Designing a Minibinder for Azurin

The surface this binder covers on azurin, a small bacterial copper protein, is made largely of loops, with nonpolar side chains lying among polar and acidic ones. The binder is a helical chain of 72 residues.

Target sequence: MKGLFRYLFVGVLLGATGVSAASPKCQLTIHSDDQIYWDVSDIKVSNACKNFTVTLIHDGQLSKDVMGHNWVLAKTEDSEPLLRALITEKSNDYLSDDPRIIAHTKLLGGGQVSMVTFEVSKLQLGQAYSFFCSYPEHVGLMHGTLELIED

Starting binder: DPRRFYEFFNRFGFDRPEELVDFLKRKFEDRFGKNLNPEERAILDRALPAMIKRYARMFDQYREYRARRAAE

This is the structural model for those sequences.
Amino acid sequence: MKGLFRYLFVGVLLGATGVSAASPKCQLTIHSDDQIYWDVSDIKVSNACKNFTVTLIHDGQLSKDVMGHNWVLAKTEDSEPLLRALITEKSNDYLSDDPRIIAHTKLLGGGQVSMVTFEVSKLQLGQAYSFFCSYPEHVGLMHGTLELIED
Amino acid sequence: DPRRFYEFFNRFGFDRPEELVDFLKRKFEDRFGKNLNPEERAILDRALPAMIKRYARMFDQYREYRARRAAE
Repeated sequence: MKGLFRYLFVGVLLGATGVSAASPKCQLTIHSDDQIYWDVSDIKVSNACKNFTVTLIHDGQLSKDVMGHNWVLAKTEDSEPLLRALITEKSNDYLSDDPRIIAHTKLLGGGQVSMVTFEVSKLQLGQAYSFFCSYPEHVGLMHGTLELIED
Repeated sequence: DPRRFYEFFNRFGFDRPEELVDFLKRKFEDRFGKNLNPEERAILDRALPAMIKRYARMFDQYREYRARRAAE
């Protein structure tokens, strides 16, 4: 009679075991809009992270054909020639298999969300990285820097 | 880093956010002109005042940043 009551009182205490895998320091949310804008200009990635996740949100109302946004990561030295190649890729949402792309989201229209995860081992300490939107005319307002840091 | 954002504005020669918004407006007309439907056009027209306010704040923040750096 006593053993059955003990099991009914055991609450769930396993709520926090995934914290290190879903740590806020290993992920970032970027909000973009119909004003050719996003709310992040500098990203620091800890070398304590095995993977880093970027979530891009398009908070606008315009379609991806009119106000499309993606997030593309490359070495800073590759960014200009890469962007010049990507803006010709309209039939492929301004993306390609170019090996200079370290990571990218999908091209979004308003109300859409895209998530990308990449291995932090692709980054080097002291290397400059840039991120940008590859939709034509957007890079001037939609770009930023990324760096690997030590924790 | 606000320096990189302001350096972009300087490359186009913009001193005021209204100039940037006018540039973007011309680019939308050149790119999409007769192909925008009335709803899309209305959304863009409503976004212009908010664009001006946002970029005015960014210009002010950058001017303050530069002034602080110059005093150091």

All structures and binding effects described here come from computer prediction, not from experiments. Each candidate makes substitutions in the binder and is compared with the working design, the best one so far.

1. What do D30E and F32V, both in helix 2, do? Result: They are expected to help, and this becomes the working design. F32 touched the target's D65 and V66, while the smaller valine keeps only V66. Position 30 has no lasting target contact either way, so the contacts do not explain the gain.

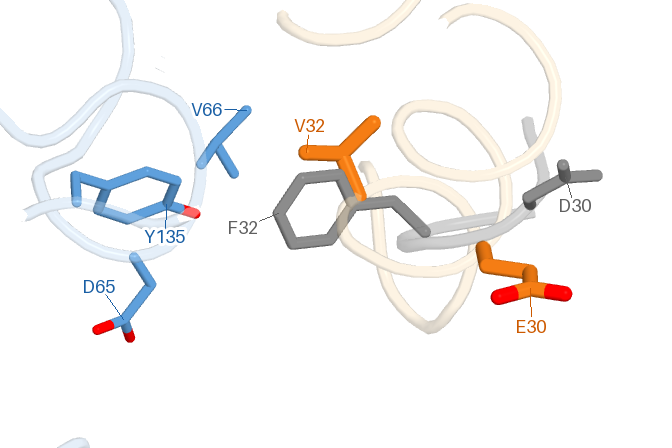
F32V and D30E with target D65, V66 and Y135; close-ups show old side chains in gray, new ones in orange and target residues in blue. Here and below, any dashes link polar atoms that lie close in one sampled model; only those that persist from model to model count as bonds in the text.

2. How does E40D, in helix 3, fare? Result: It is expected to reduce affinity and is dropped. E40 rested against the target's L62. Aspartate keeps that contact, adds target V66 and hydrogen-bonds to target S63, but the binder shifts and its M51 leaves target I36. The shorter side chain may make its contacts at the expense of the fit elsewhere.

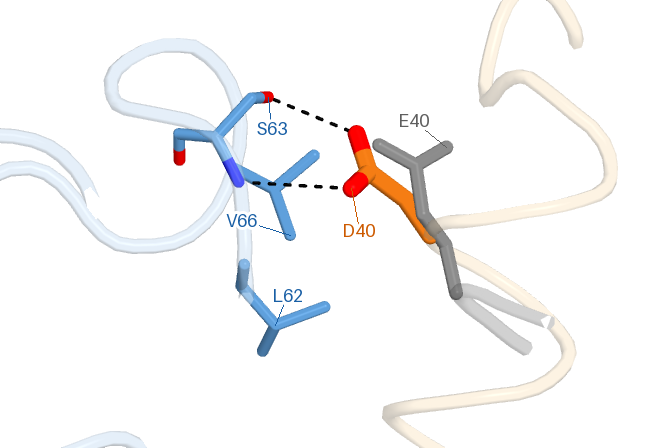
E40D with target L62, S63 and V66.

3. What about F5Y in helix 1, with R54A and M58N in helix 3? Result: The set is expected to hurt greatly and is discarded. The variant cannot be placed reliably on azurin. Previously, F5 lay in a target patch including F132, V139 and H143, M58 touched target G140, and R54 hydrogen-bonded to target Q35. Alanine cannot make that side-chain bond, and the other substitutions add polarity, so any could be responsible.

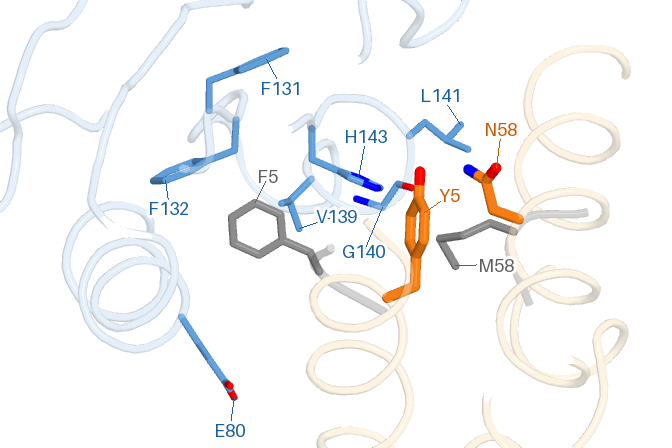
F5Y and M58N, overlaid on the earlier pose, with target residues including F132, V139, G140 and H143.

4. What happens with F5V, E40D and M51Q? Result: A large drop in affinity is expected, and none is kept. No dependable binding arrangement emerges. Valine offers less surface to the patch F5 covered, and glutamine is more polar than M51, which lay in helix 3 against target Q35 and I36. Both may add to the cost E40D showed alone.

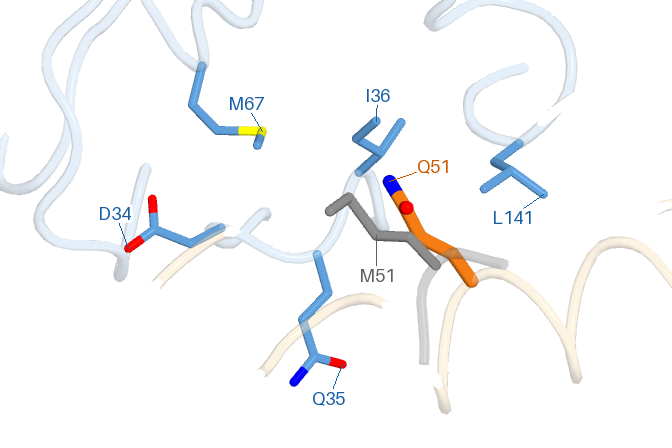
M51Q, overlaid on the earlier pose, with target residues including Q35 and I36.

5. Does R3F, in the N-terminal loop, matter? Result: Affinity is expected to stay about the same, and R3 remains. Neither arginine nor phenylalanine holds a target contact. New contacts elsewhere, such as binder F9 with target E137, bring no net benefit.

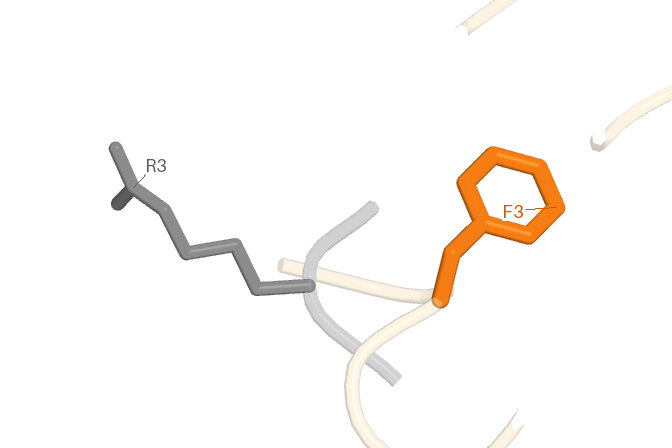
R3F, with the old binder overlaid on the new pose and no target residue close enough to draw.

6. How do F9Y, K27R and R54F, one in each helix, perform? Result: They are expected to hurt severely and are left behind. The variant's position on azurin is uncertain. F9 had touched target G140, and K27 target E137. Those substitutions are fairly conservative, whereas phenylalanine cannot replace R54's hydrogen bonds to target Q35, making it a plausible but unproven cause.

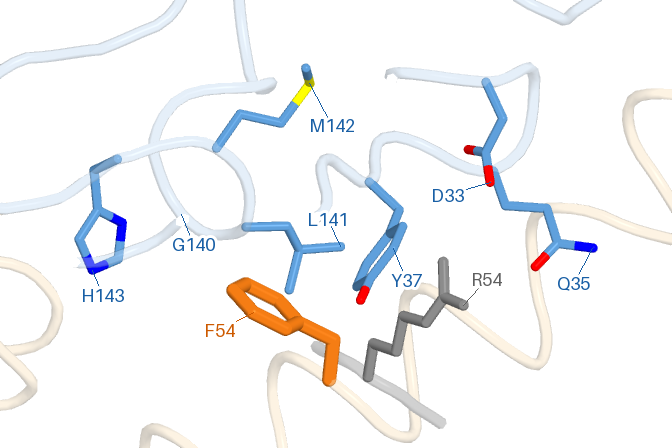
R54F, overlaid on the earlier pose, with target residues including D33, Q35 and Y37.

7. What if E40D is paired with A50G in helix 3? Result: The pair is expected to hurt and is dropped. Position 40 still meets target L62, and position 50 only grazes target Q35, before and after. The contacts explain little, though E40D alone was also unfavorable and glycine tends to loosen helices.

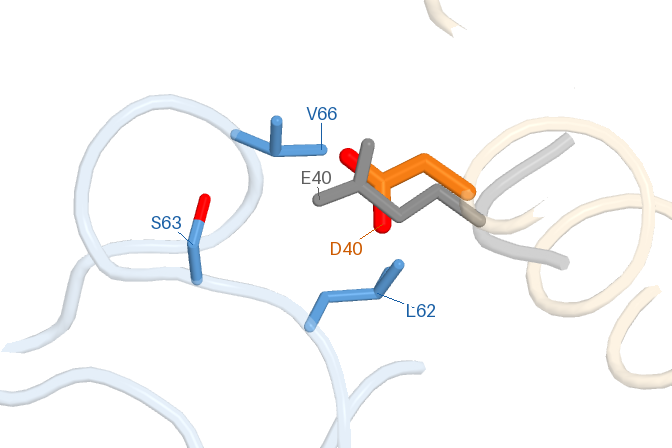
E40D with target L62, S63 and V66.

8. What comes of F9V and R11Y in helix 1, plus R54Q? Result: They are expected to reduce affinity sharply, so the working design stands. No trustworthy complex is predicted. Tyrosine removes the like-charge pairing of R11 with target R84, but valine shrinks the side chain that met target G140. Glutamine can hydrogen-bond, yet lacks R54's reach and charge, which may matter.

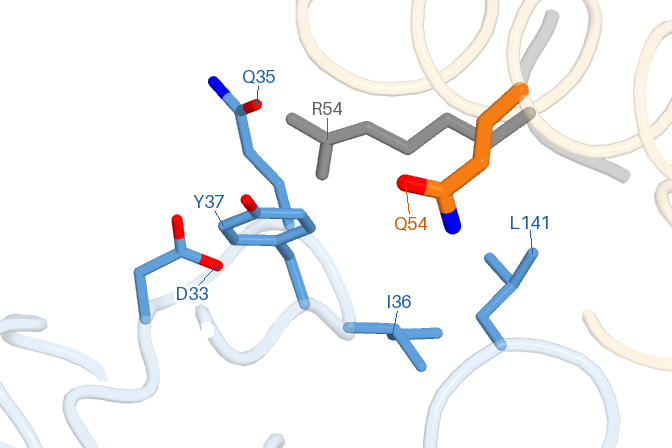
R54Q, overlaid on the earlier pose, with target residues including D33, Q35 and Y37.

9. And A47V with R54S, both in helix 3? Result: These are expected to hurt badly and are set aside. The prediction settles on no clear placement. Valine might crowd target Q35, which A47 touched, and serine is probably too short to span target Q35, Y37 and L141 as R54 did. Every R54 replacement so far points toward keeping arginine, although none was made alone.

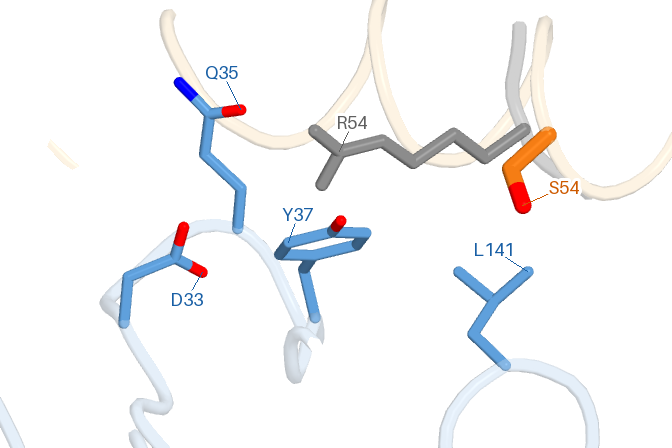
R54S, overlaid on the earlier pose, with target D33, Q35, Y37 and L141.

10. What does M58L do by itself? Result: It is expected to reduce affinity, and methionine stays. M58 reached target G140 from helix 3, whereas leucine makes no persistent contact. A long, flexible side chain seems to bridge this gap better than a branched one.

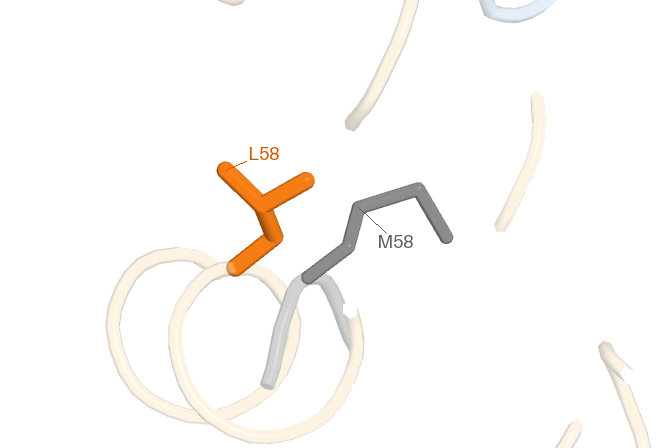
M58L, with the old binder overlaid on the new pose and no target residue close enough to draw.

11. How does I43A, in helix 3, turn out? Result: This single substitution is expected to hurt greatly and is not kept. I43 nestled against target D34, Q61 and L62, and with alanine the binder has no reliable placement. Isoleucine's nonpolar bulk probably anchors this part of the helix.

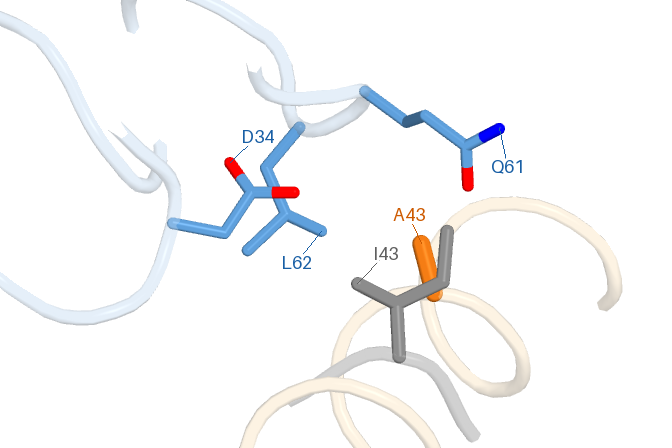
I43A with target D34, Q61 and L62.

12. What about F8K in helix 1 with V32Y in helix 2? Result: They are expected to reduce affinity steeply, and both are dropped. The binding arrangement becomes uncertain. Lysine brings charge where F8 met the target's nonpolar L83 and V139, while tyrosine adds bulk and a hydroxyl where V32 met target V66. Either could be the cause.

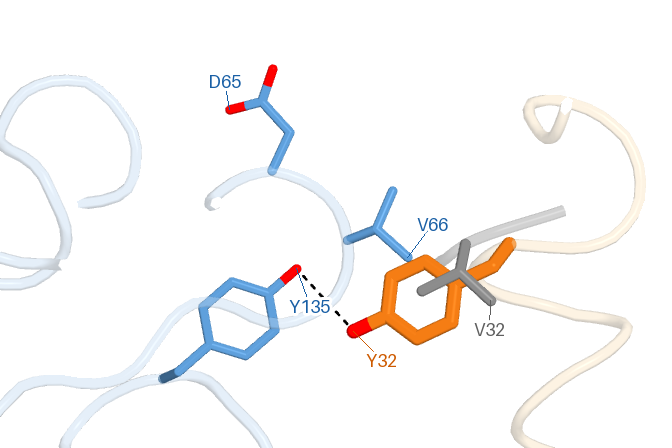
V32Y with target D65, V66 and Y135.

13. What follows from D1S and R3F in the N-terminal loop, with F12R in helix 1? Result: Together they are expected to enhance affinity, and all enter the working design. None of these positions holds a target contact before or after, though binder F8 gains target R84 and binder F9 gains target E137. R3F alone made no difference, and the source of this apparently indirect benefit is unclear.

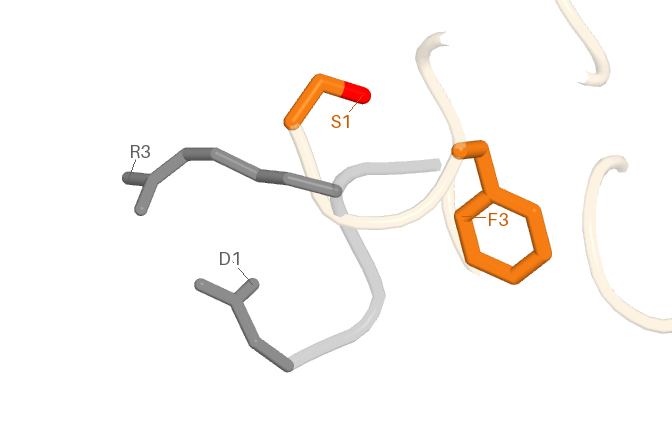
D1S and R3F, with the old binder overlaid on the new pose and no target residue close enough to draw.

14. How do F23Y, F28Y and V32F, all in helix 2, fare? Result: They are expected to help greatly and are carried forward. Position 23 keeps its contact with target E137 and adds a hydrogen bond to it. Position 28 trades target I36 for contact with target V66 and a hydrogen bond to its backbone. The restored F32 touches target D65 as well as V66. Tyrosine plausibly suits these loops by offering both a ring and a hydroxyl, but the credit belongs to the set.

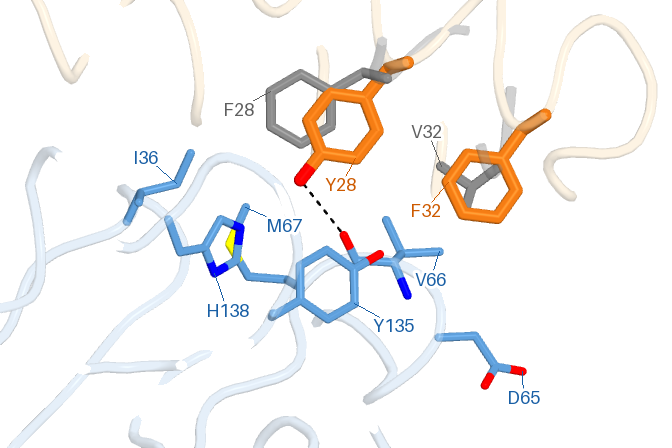
F28Y and V32F with target residues including I36, D65, V66 and M67.

15. What do F8E and, in helix 3, Y55R do? Result: The pair is expected to hurt and is not adopted. F8 lay against target E80 and R84, and glutamate loses both. Like Y55, arginine touches target Y37 and L141 and hydrogen-bonds to the backbone of target I36, and it adds a bond to L141's backbone. Losing either aromatic ring may outweigh that addition.

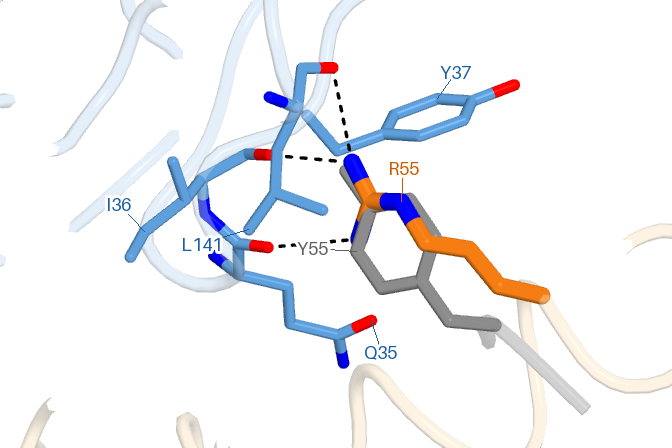
Y55R with target Q35, I36, Y37 and L141.

16. What about E40D, A50K and I52E, all in helix 3? Result: They are expected to reduce affinity substantially and are discarded. E40 now hydrogen-bonds to the side chain and backbone of target S63 and touches target L62 and V66, but aspartate retains only L62. K50 meets target Q35 more fully than alanine did, and position 52 stays clear of azurin. E40D likely contributes, given its earlier showing.

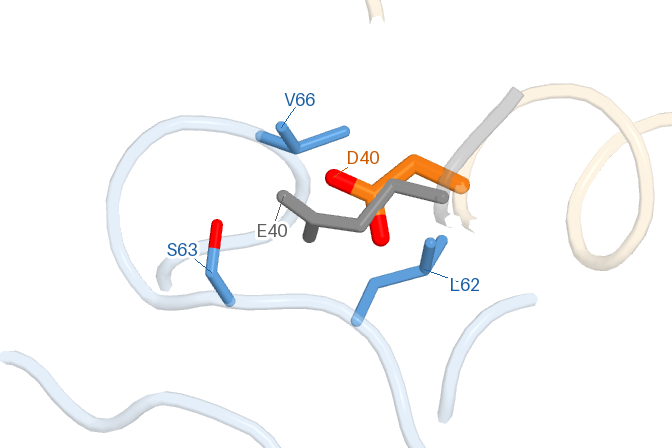
E40D with target L62, S63 and V66.

17. What happens with R4G, in the N-terminal loop, plus F8E and Y55L? Result: These are expected to hurt heavily, and none is kept. Glycine gives up R4's salt bridge to target E80, and E8 again loses the target. Leucine keeps target L141 but loses target Y37 and the hydrogen bond to target I36's backbone. The losses may well add up.

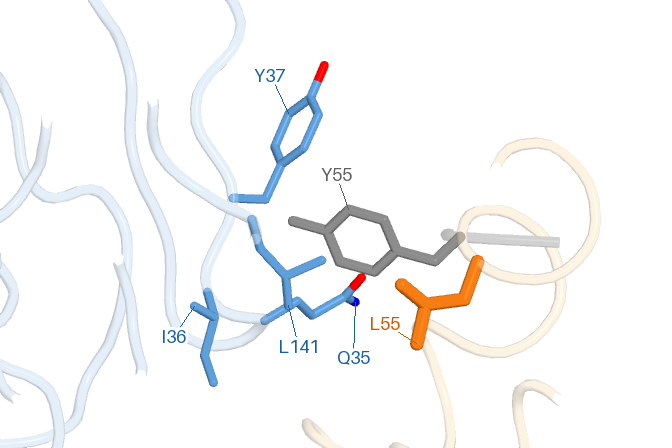
Y55L with target Q35, I36, Y37 and L141.

18. What does L24Y, in helix 2, do? Result: It is expected to enhance affinity and joins the working design. L24 touched only target I36. Tyrosine also reaches target E137 and L141 and hydrogen-bonds to E137's backbone, so its ring and hydroxyl both appear useful. The binder's N-terminus rearranges too, with F3 taking up target S79, L83 and F132 as F5 leaves target S79, S130 and V139.

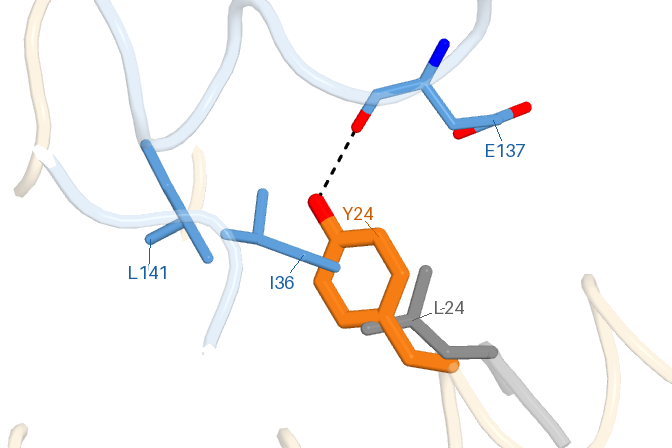
L24Y with target I36, E137 and L141.

19. How does A50K perform alone? Result: It is expected neither to help nor to hurt appreciably, so alanine stays. Both side chains touch target Q35 from helix 3, and lysine's extra length and charge find no new partner.

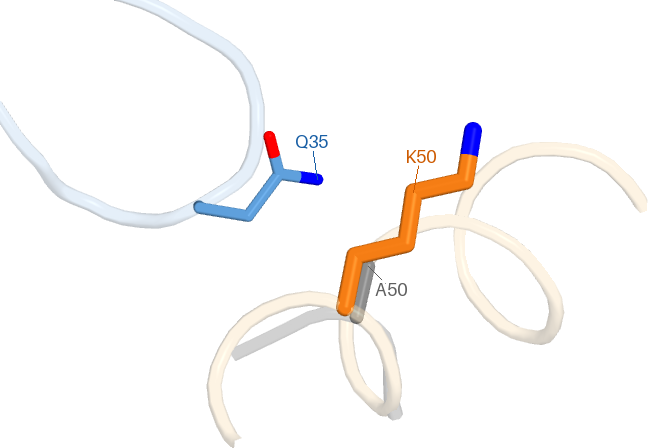
A50K with target Q35.

The best design overall is candidate 18, which carries D1S, R3F, F12R, F23Y, L24Y, F28Y and D30E. It has a confidently modelled interface and is expected to bind much more strongly than the starting design.

Final binder: SPFRFYEFFNRRGFDRPEELVDYYKRKYEERFGKNLNPEERAILDRALPAMIKRYARMFDQYREYRARRAAE

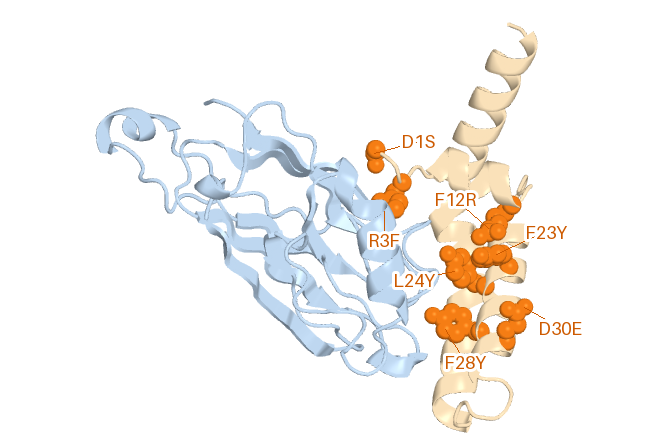
The final complex, with the target in pale blue, the binder in pale orange and side chains that differ from the start as orange spheres.

What does azurin want from a binder? The predictions favor aromatic side chains at binder positions 3, 5, 8 and 9, covering a target patch that includes F132, V139, L141 and H143. In helix 2 they favor tyrosines that both touch and hydrogen-bond to the target's loops: Y23 and Y24 at target E137, and Y28 at target V66 and H138. Only Y24 was tested alone.

In helix 3, the predictions favor bulky, nonpolar I43 against target Q61 and L62, and the longer acid, E40, beside target S63. With less direct evidence, they also favor R54, which forms a salt bridge with target D33 in the final model, and Y55 against target I36, Y37 and L141. Position 50 accepts alanine or lysine.

The predictions argue against shortening I43 or E40 and against leucine in place of M58. From combined substitutions only, they also discourage replacing R54 or Y55, or putting a charge at position 8.